# Designing a minibinder against a DUF669 domain-containing protein

The target is a DUF669 domain-containing protein from Candidatus Pacearchaeota archaeon.

Target sequence: MAEELSSIVEFSVNLKDQEPPEPLPAGKYTGVIRNAEVRESQRGTMYCAVSFHIGADQYPADYKDGSDDGTTIIYRRVGLEDNPQARYGTKRFMEAIGTPLAKKFDVSEWVGLEAALEVGHDTFEGVTRAVVDRVHPA

Starting binder sequence: GEPHLSAESERRYDAIFDRAEREAAGSPRKQEELRAQFARAYARFLERDDMPQDQFLAILLILAGRIIRQ

A model of the two together, with the target as the first chain:
Amino acid sequence: MAEELSSIVEFSVNLKDQEPPEPLPAGKYTGVIRNAEVRESQRGTMYCAVSFHIGADQYPADYKDGSDDGTTIIYRRVGLEDNPQARYGTKRFMEAIGTPLAKKFDVSEWVGLEAALEVGHDTFEGVTRAVVDRVHPA
Amino acid sequence: GEPHLSAESERRYDAIFDRAEREAAGSPRKQEELRAQFARAYARFLERDDMPQDQFLAILLILAGRIIRQ
Repeated sequence: MAEELSSIVEFSVNLKDQEPPEPLPAGKYTGVIRNAEVRESQRGTMYCAVSFHIGADQYPADYKDGSDDGTTIIYRRVGLEDNPQARYGTKRFMEAIGTPLAKKFDVSEWVGLEAALEVGHDTFEGVTRAVVDRVHPA
Repeated sequence: GEPHLSAESERRYDAIFDRAEREAAGSPRKQEELRAQFARAYARFLERDDMPQDQFLAILLILAGRIIRQ
């Protein structure tokens, strides 16, 4: 039996009192690629935006602000320009996520692959967010 | 080319700013601070190449909220 949900919502705290949740603590985590998309940077260069999902079971014991569904963090450091520096960075990333090295590849096939993540923090305009600093084989 | 937001992100930026400015109605100090901090944040965002536009917009919402709550 499924009853229709009420359109009335009641939280246990006043929304005017709600502060932004604390970011995922810096540390080492296992991430699974949730999404990988080719994008153009603000300067017109091509890169792959990779979203890593980190399961809630990996939260440190003292981290209470995280979603029960886990945390998704975007990693933008996979350059796709056809030059030696970008190609080497992409090679290193593909090795870290365990894909075969190929001249031609489809980034959408990276979804579901696992890597070890070094997570740090980035503060922009006084707002601190969790970021992936480094990616290693799992 | 010069760094820029996508058209969709520009619309979202404008919507965030306009809403915050309305919420700051009656406080010239907050309105002035919104304009100054949003302009700085936008300029600084365009200088870096490692932050997604969606993340920048999310940070602007937080920044606006802080200014309004002062």

All structures and effects on binding described here are predicted by computation, and none has been measured.

## Helix 2 and the loop into helix 3

Step 1 applies R44K/P52E to the starting binder. Its Arg44, in helix 2, lies against target Phe124 and forms a salt bridge with Glu125, while its loop residue Pro52 rests on target Ile74 and Arg76. The pair is predicted to improve binding and gives the new running best. Lys44 keeps the Phe124 contact and the salt bridge. Glu52 pairs with target Arg39 and Arg77 and hydrogen-bonds to Tyr47. Nearby, binder Met51 gains a backbone hydrogen bond to target Arg77, and binder Asp49 loses its salt bridges. An acid placed between two arginines plausibly explains the gain, although this step does not separate the mutations.

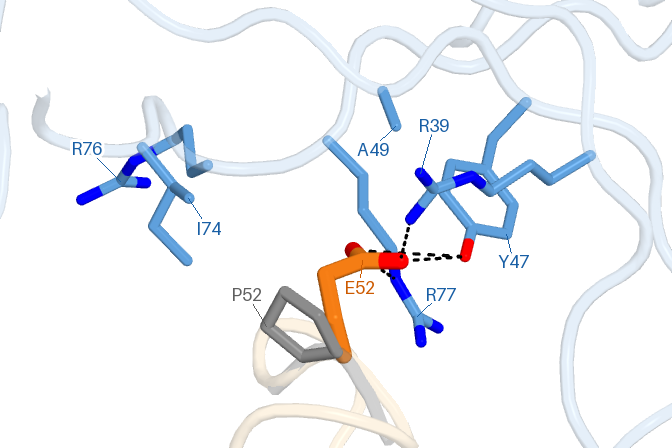
P52E, with the old side chain in gray, the new one in orange, and target residues including Arg39, Tyr47 and Arg77 in blue. These views use one predicted model apiece and draw its polar contacts as dashes; only those that persist from model to model count as bonds in the text.

Step 2 tries R48W/Q55Y. Binder Arg48 forms a salt bridge with target Asp122, leans on Phe124 and makes backbone hydrogen bonds to Gln42 and Arg43. Binder Gln55, in helix 3, touches target Ile74 and Arg129. The variant scores far below the running best. It cannot be placed reliably on the target, so its contacts are unknown, but a lost charge pair and two bulky rings are possible causes.

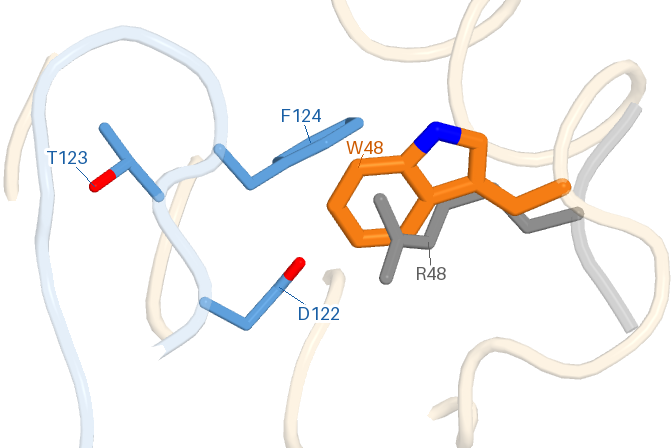
R48W, overlaid on the earlier design's pose, beside target Asp122 and Phe124.

In step 3, A41L/E47M/I59M alters binder Ala41, which touches target Glu125, binder Glu47, whose backbone bonds to target Arg43, and binder Ile59, which sits against target Phe124, Val127 and Arg129. Predicted binding is greatly impaired, and no dependable complex emerges. Leucine may crowd the space that alanine fills, or flexible methionine may fit less well than branched isoleucine.

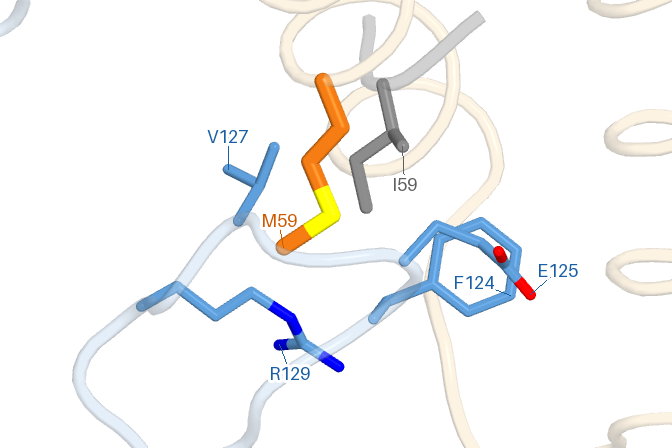
I59M among target Phe124, Val127 and Arg129.

Step 4, K44P/F56S/I59P, replaces three helical binder residues that all touch target Phe124, including the lysine paired with target Glu125. The score falls far below that of the running best, leaving the binding mode unresolved. Proline lacks the backbone hydrogen that a helix uses for bonding, and serine offers little nonpolar surface, so both fold and packing probably suffer.

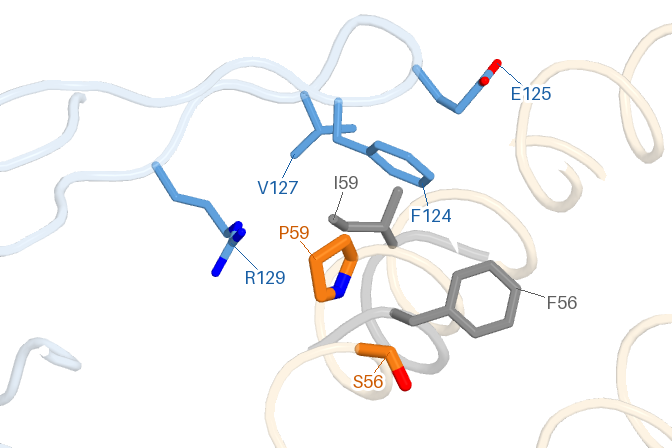
I59P and F56S, overlaid on the earlier design's pose, near target Phe124, Val127 and Arg129.

Step 5 is A41G/R48T/E52M. Binder Ala41 touches target Glu125, while binder Arg48 pairs with target Asp122 and binder Glu52 with target Arg39 and Arg77. Together the mutations are predicted to impair binding severely. The model offers no trustworthy placement, but neither threonine nor methionine can form a salt bridge, and glycine may loosen helix 2.

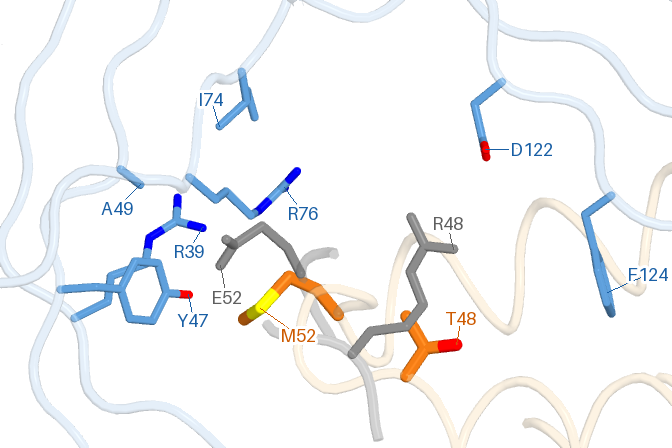
E52M and R48T with target Arg39, Tyr47, Asp122 and Phe124.

## The N-terminal loop, the central loop and helix 3

Step 6 introduces H4L/I62F/R66L. Binder His4 shares a backbone hydrogen bond with target Gln42. In helix 3, Ile62 touches target Val127 and Arg66 bonds to the backbone of target Gly126. This variant scores far below the running best, and its position on the target is uncertain. Leucine cannot replace arginine's side-chain hydrogen bond, and phenylalanine may be too large beside Val127.

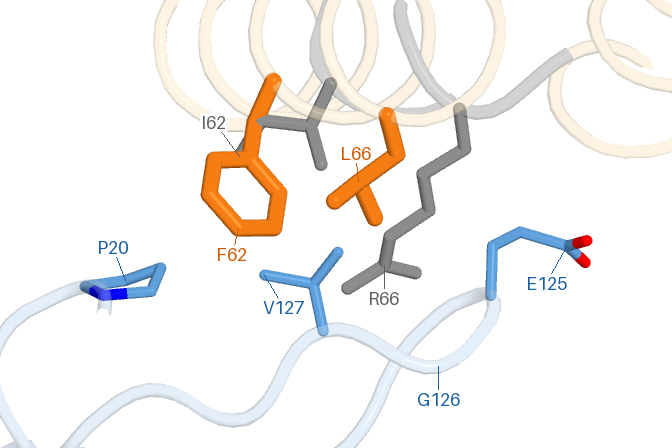
I62F and R66L near target Pro20, Gly126 and Val127.

Step 7, F45L/R48K/D49I, changes binder Phe45, which lies against target Gln42, binder Arg48, the partner of target Asp122, and binder Asp49, which only grazes target Arg43 and Arg77. A large loss of binding is predicted, with no reliable arrangement of the two chains. Keeping a positive charge at position 48 is not sufficient in this combination, though either of the other mutations could be responsible.

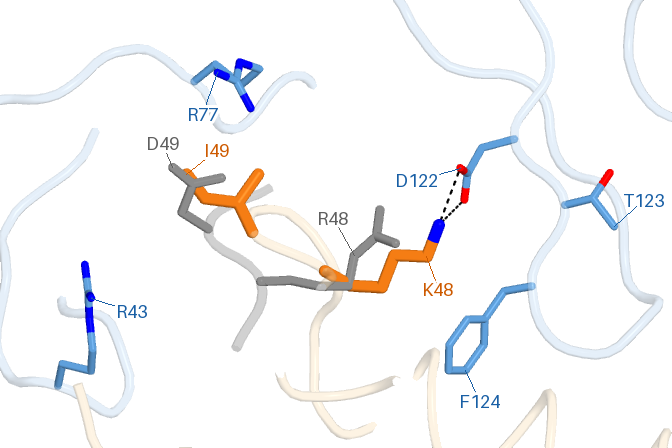
R48K and D49I with target Arg43, Arg77, Asp122 and Phe124.

In step 8, E52S/Q55L replaces the binder acid between target Arg39 and Arg77 and the glutamine beside target Ile74 and Arg129. The result scores far below the running best and yields no credible bound structure. Serine is short and uncharged, so the loss of the Glu52 salt bridges is a likely contributor.

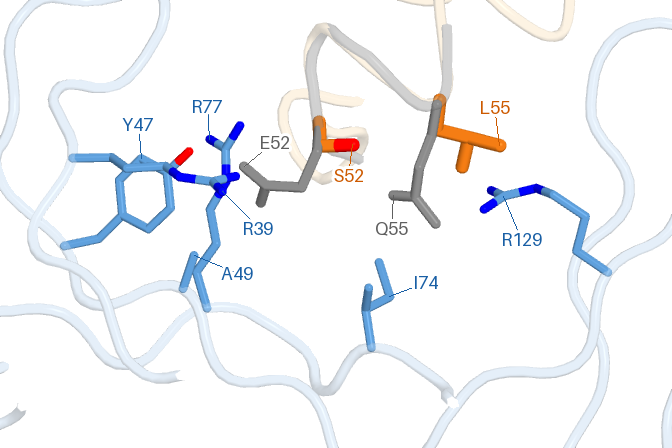
E52S and Q55L, overlaid on the earlier design's pose, with target Arg39, Tyr47, Ile74, Arg77 and Arg129.

Step 9 makes H4R/E47A/Q55E. Binder His4 and Glu47 bond through their backbones to target Gln42 and Arg43, respectively, and binder Gln55 rests on target Ile74 and Arg129. The variant scores above the running best and replaces it. Both backbone bonds persist, Glu55 forms a salt bridge with target Arg129, and binder Met51 now touches that arginine too. The new charge pair is the likeliest reason, since glutamate adds a complementary charge at nearly the size of glutamine.

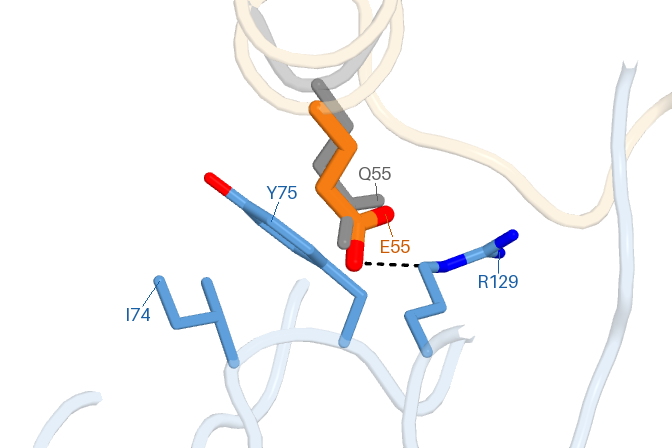
Q55E beside target Ile74, Tyr75 and Arg129.

## Contacts around target Gln42, Arg43 and Arg129

Step 10 tests P3L/A47E. Binder Pro3 lies against target Arg43, to which binder Ala47 makes a backbone hydrogen bond. The pair is predicted to impair binding. Leu3 touches target Gln42 instead, and Glu47 hardly reaches Arg43. Although binder Asp49 and Leu63 gain contacts, binder Arg4 loses its bond to target Gln42 and binder Lys44 its salt bridge to target Glu125. Removing a rigid proline may shift how the binder sits.

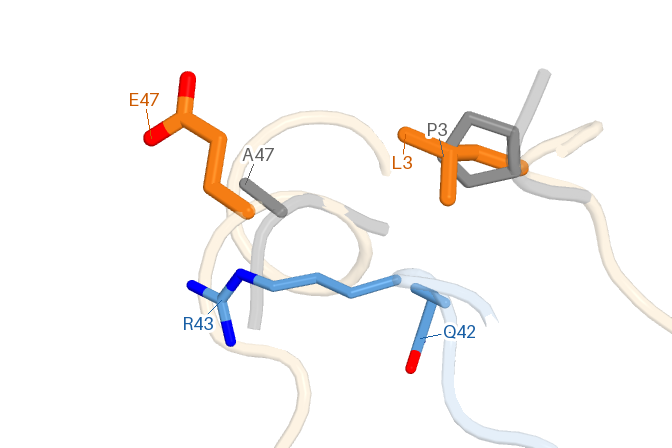
P3L and A47E beside target Gln42 and Arg43, with the old binder overlaid on the new pose.

Step 11 is K44R/Q53E. Binder Lys44 contacts target Phe124 and Glu125, whereas binder Gln53 only brushes target Gln42. The score is essentially unchanged, and the running best stays. Arg44 keeps the same partners and Glu53 remains peripheral, while hydrogen bonds around target Gln42 are exchanged for others. Either basic residue seems to serve at position 44, which points to P52E as the useful mutation in step 1.

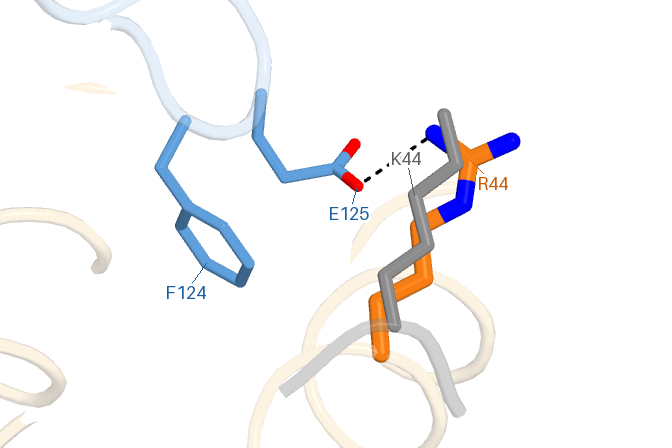
K44R beside target Phe124 and Glu125.

In step 12, A47T/D49E/E55Q changes binder Ala47, bonded through its backbone to target Arg43, binder Asp49, at the fringe of target Arg43 and Arg77, and binder Glu55, paired with target Arg129. The variant scores far below the running best. Gln55 touches target Ile74 and Arg129 without a salt bridge. Glu49 pairs with target Arg43, but binder positions 46, 47 and 48 lose their backbone bonds to it. These combined losses probably outweigh the new pair.

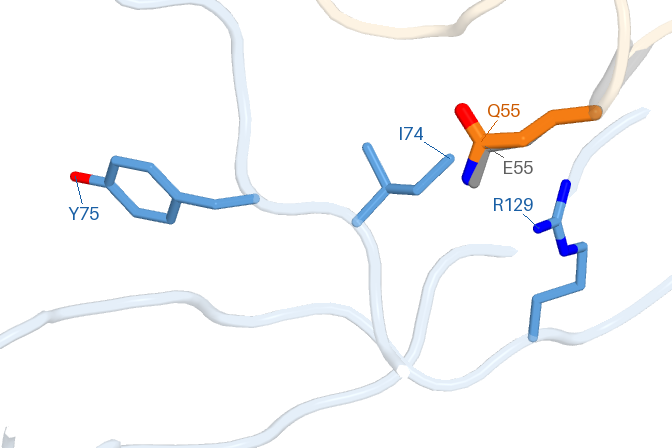
E55Q with target Ile74, Tyr75 and Arg129.

Step 13, R4H/A47E, restores the starting residues at two binder positions whose backbones bond to target Gln42 and Arg43. Predicted binding is about the same, so the running best is retained. Both bonds survive, as suits contacts made by the main chain. This variant keeps only Q55E from step 9, which singles out that mutation as the source of the gain. It also suggests that P3L was the harmful part of step 10.

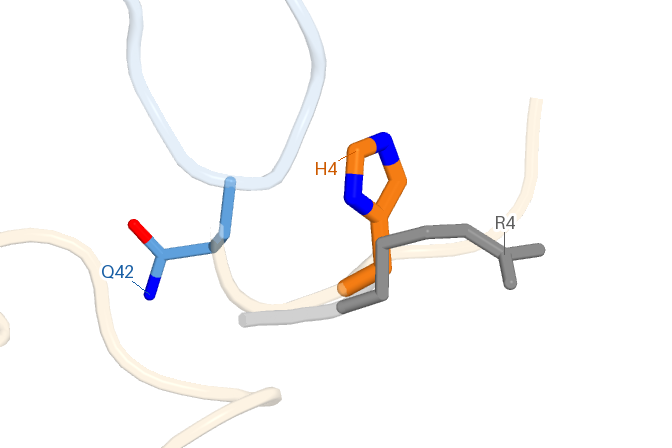
R4H beside target Gln42.

Step 14 tries L46I/E55V. Binder Leu46 touches target Gln42 and makes a backbone bond to Arg43, and binder Glu55 pairs with target Arg129. The variant scores below the running best. Val55 still touches Arg129 but has no charge to offer it, and Ile46 makes only glancing contact. Binder Phe45 and Arg48 lose backbone bonds to the target, although binder Asp49 gains salt bridges. Both the missing acid and a β-branched side chain near the end of helix 2 may contribute.

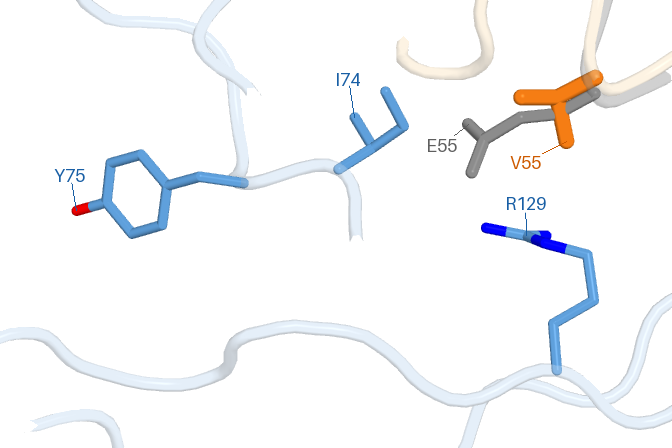
E55V next to target Ile74, Tyr75 and Arg129.

## Helix 3 and the surrounding surface

Step 15 applies F56Y/R66Y/R69K along binder helix 3, where Phe56 touches target Phe124, Arg66 bonds to the backbone of target Gly126, and Arg69 pairs with target Glu19. The set is predicted to impair binding greatly, and the complex is too uncertain to show why. A hydroxyl in a nonpolar contact, or a rigid ring replacing the long arginine at position 66, could be to blame.

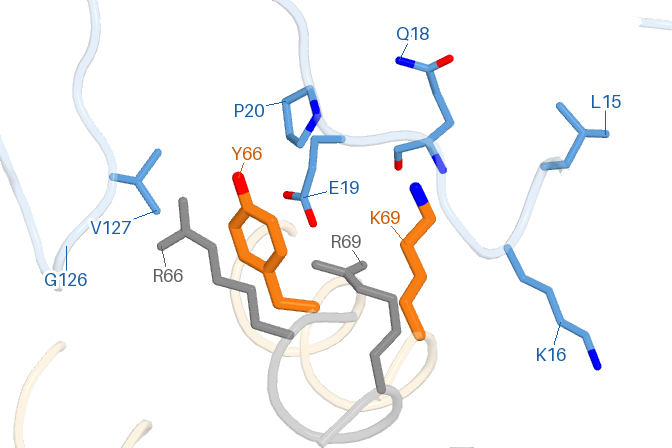
R66Y and R69K, overlaid on the earlier design's pose, near target Glu19, Pro20, Gly126 and Val127.

Step 16, D14R/E21M/E32R, replaces binder Asp14 and Glu21 in helix 1 and Glu32 in helix 2, none of which has a persistent target contact. The variant scores about level with the running best and is not kept. The new side chains also stay clear of the target, which probably explains why so large a change in charge matters so little.

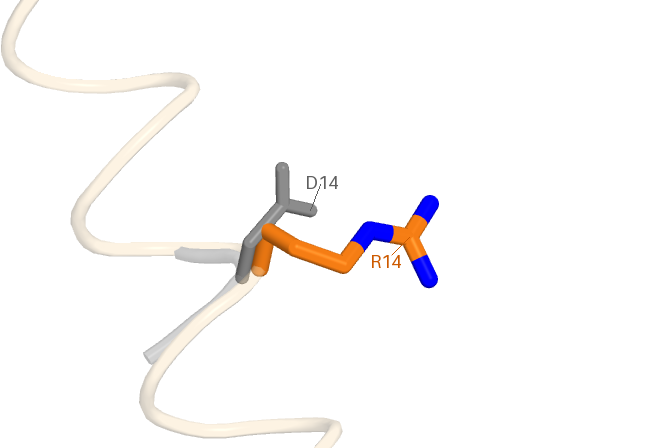
D14R, with no target residue close enough to be drawn.

## The interface as a whole

The best design overall comes from step 9 and carries H4R/R44K/E47A/P52E/Q55E. It scores far above the starting binder, and its interface is predicted with confidence.

Final binder sequence: GEPRLSAESERRYDAIFDRAEREAAGSPRKQEELRAQFARAYAKFLARDDMEQDEFLAILLILAGRIIRQ

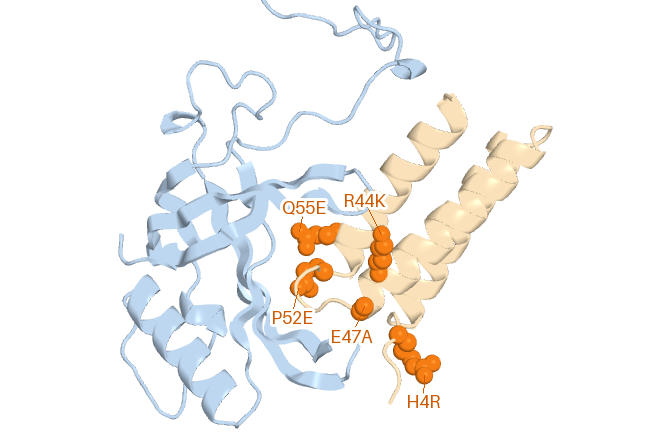
The final complex, with the target in pale blue, the binder in pale orange and the side chains that differ from the start as orange spheres.

The predictions favor binder acids that face the target's arginines: glutamate at position 52 for Arg39 and Arg77, and glutamate at 55 for Arg129. The target's acids are met in turn by basic binder residues, with Arg40 and either lysine or arginine at 44 for Glu125, Arg48 for Asp122, and Arg69 for Glu19. Nonpolar binder residues Met51, Phe56, Ile59 and Ile62 cover target Phe124 and Val127, and binder Arg66 bonds to target Gly126. The binder backbone at positions 4 and 45 to 48 holds target Gln42 and Arg43, with some freedom of side chain at 4 and 47.

The predictions disfavor neutralizing positions 52 or 55, replacing binder Pro3, Arg48, Phe56, Ile59 or Arg66, putting proline into the helices, and trading the backbone bonds to target Arg43 for salt bridges from position 49. These cautions come from mutations made in combination, so the cost of each one alone remains an inference.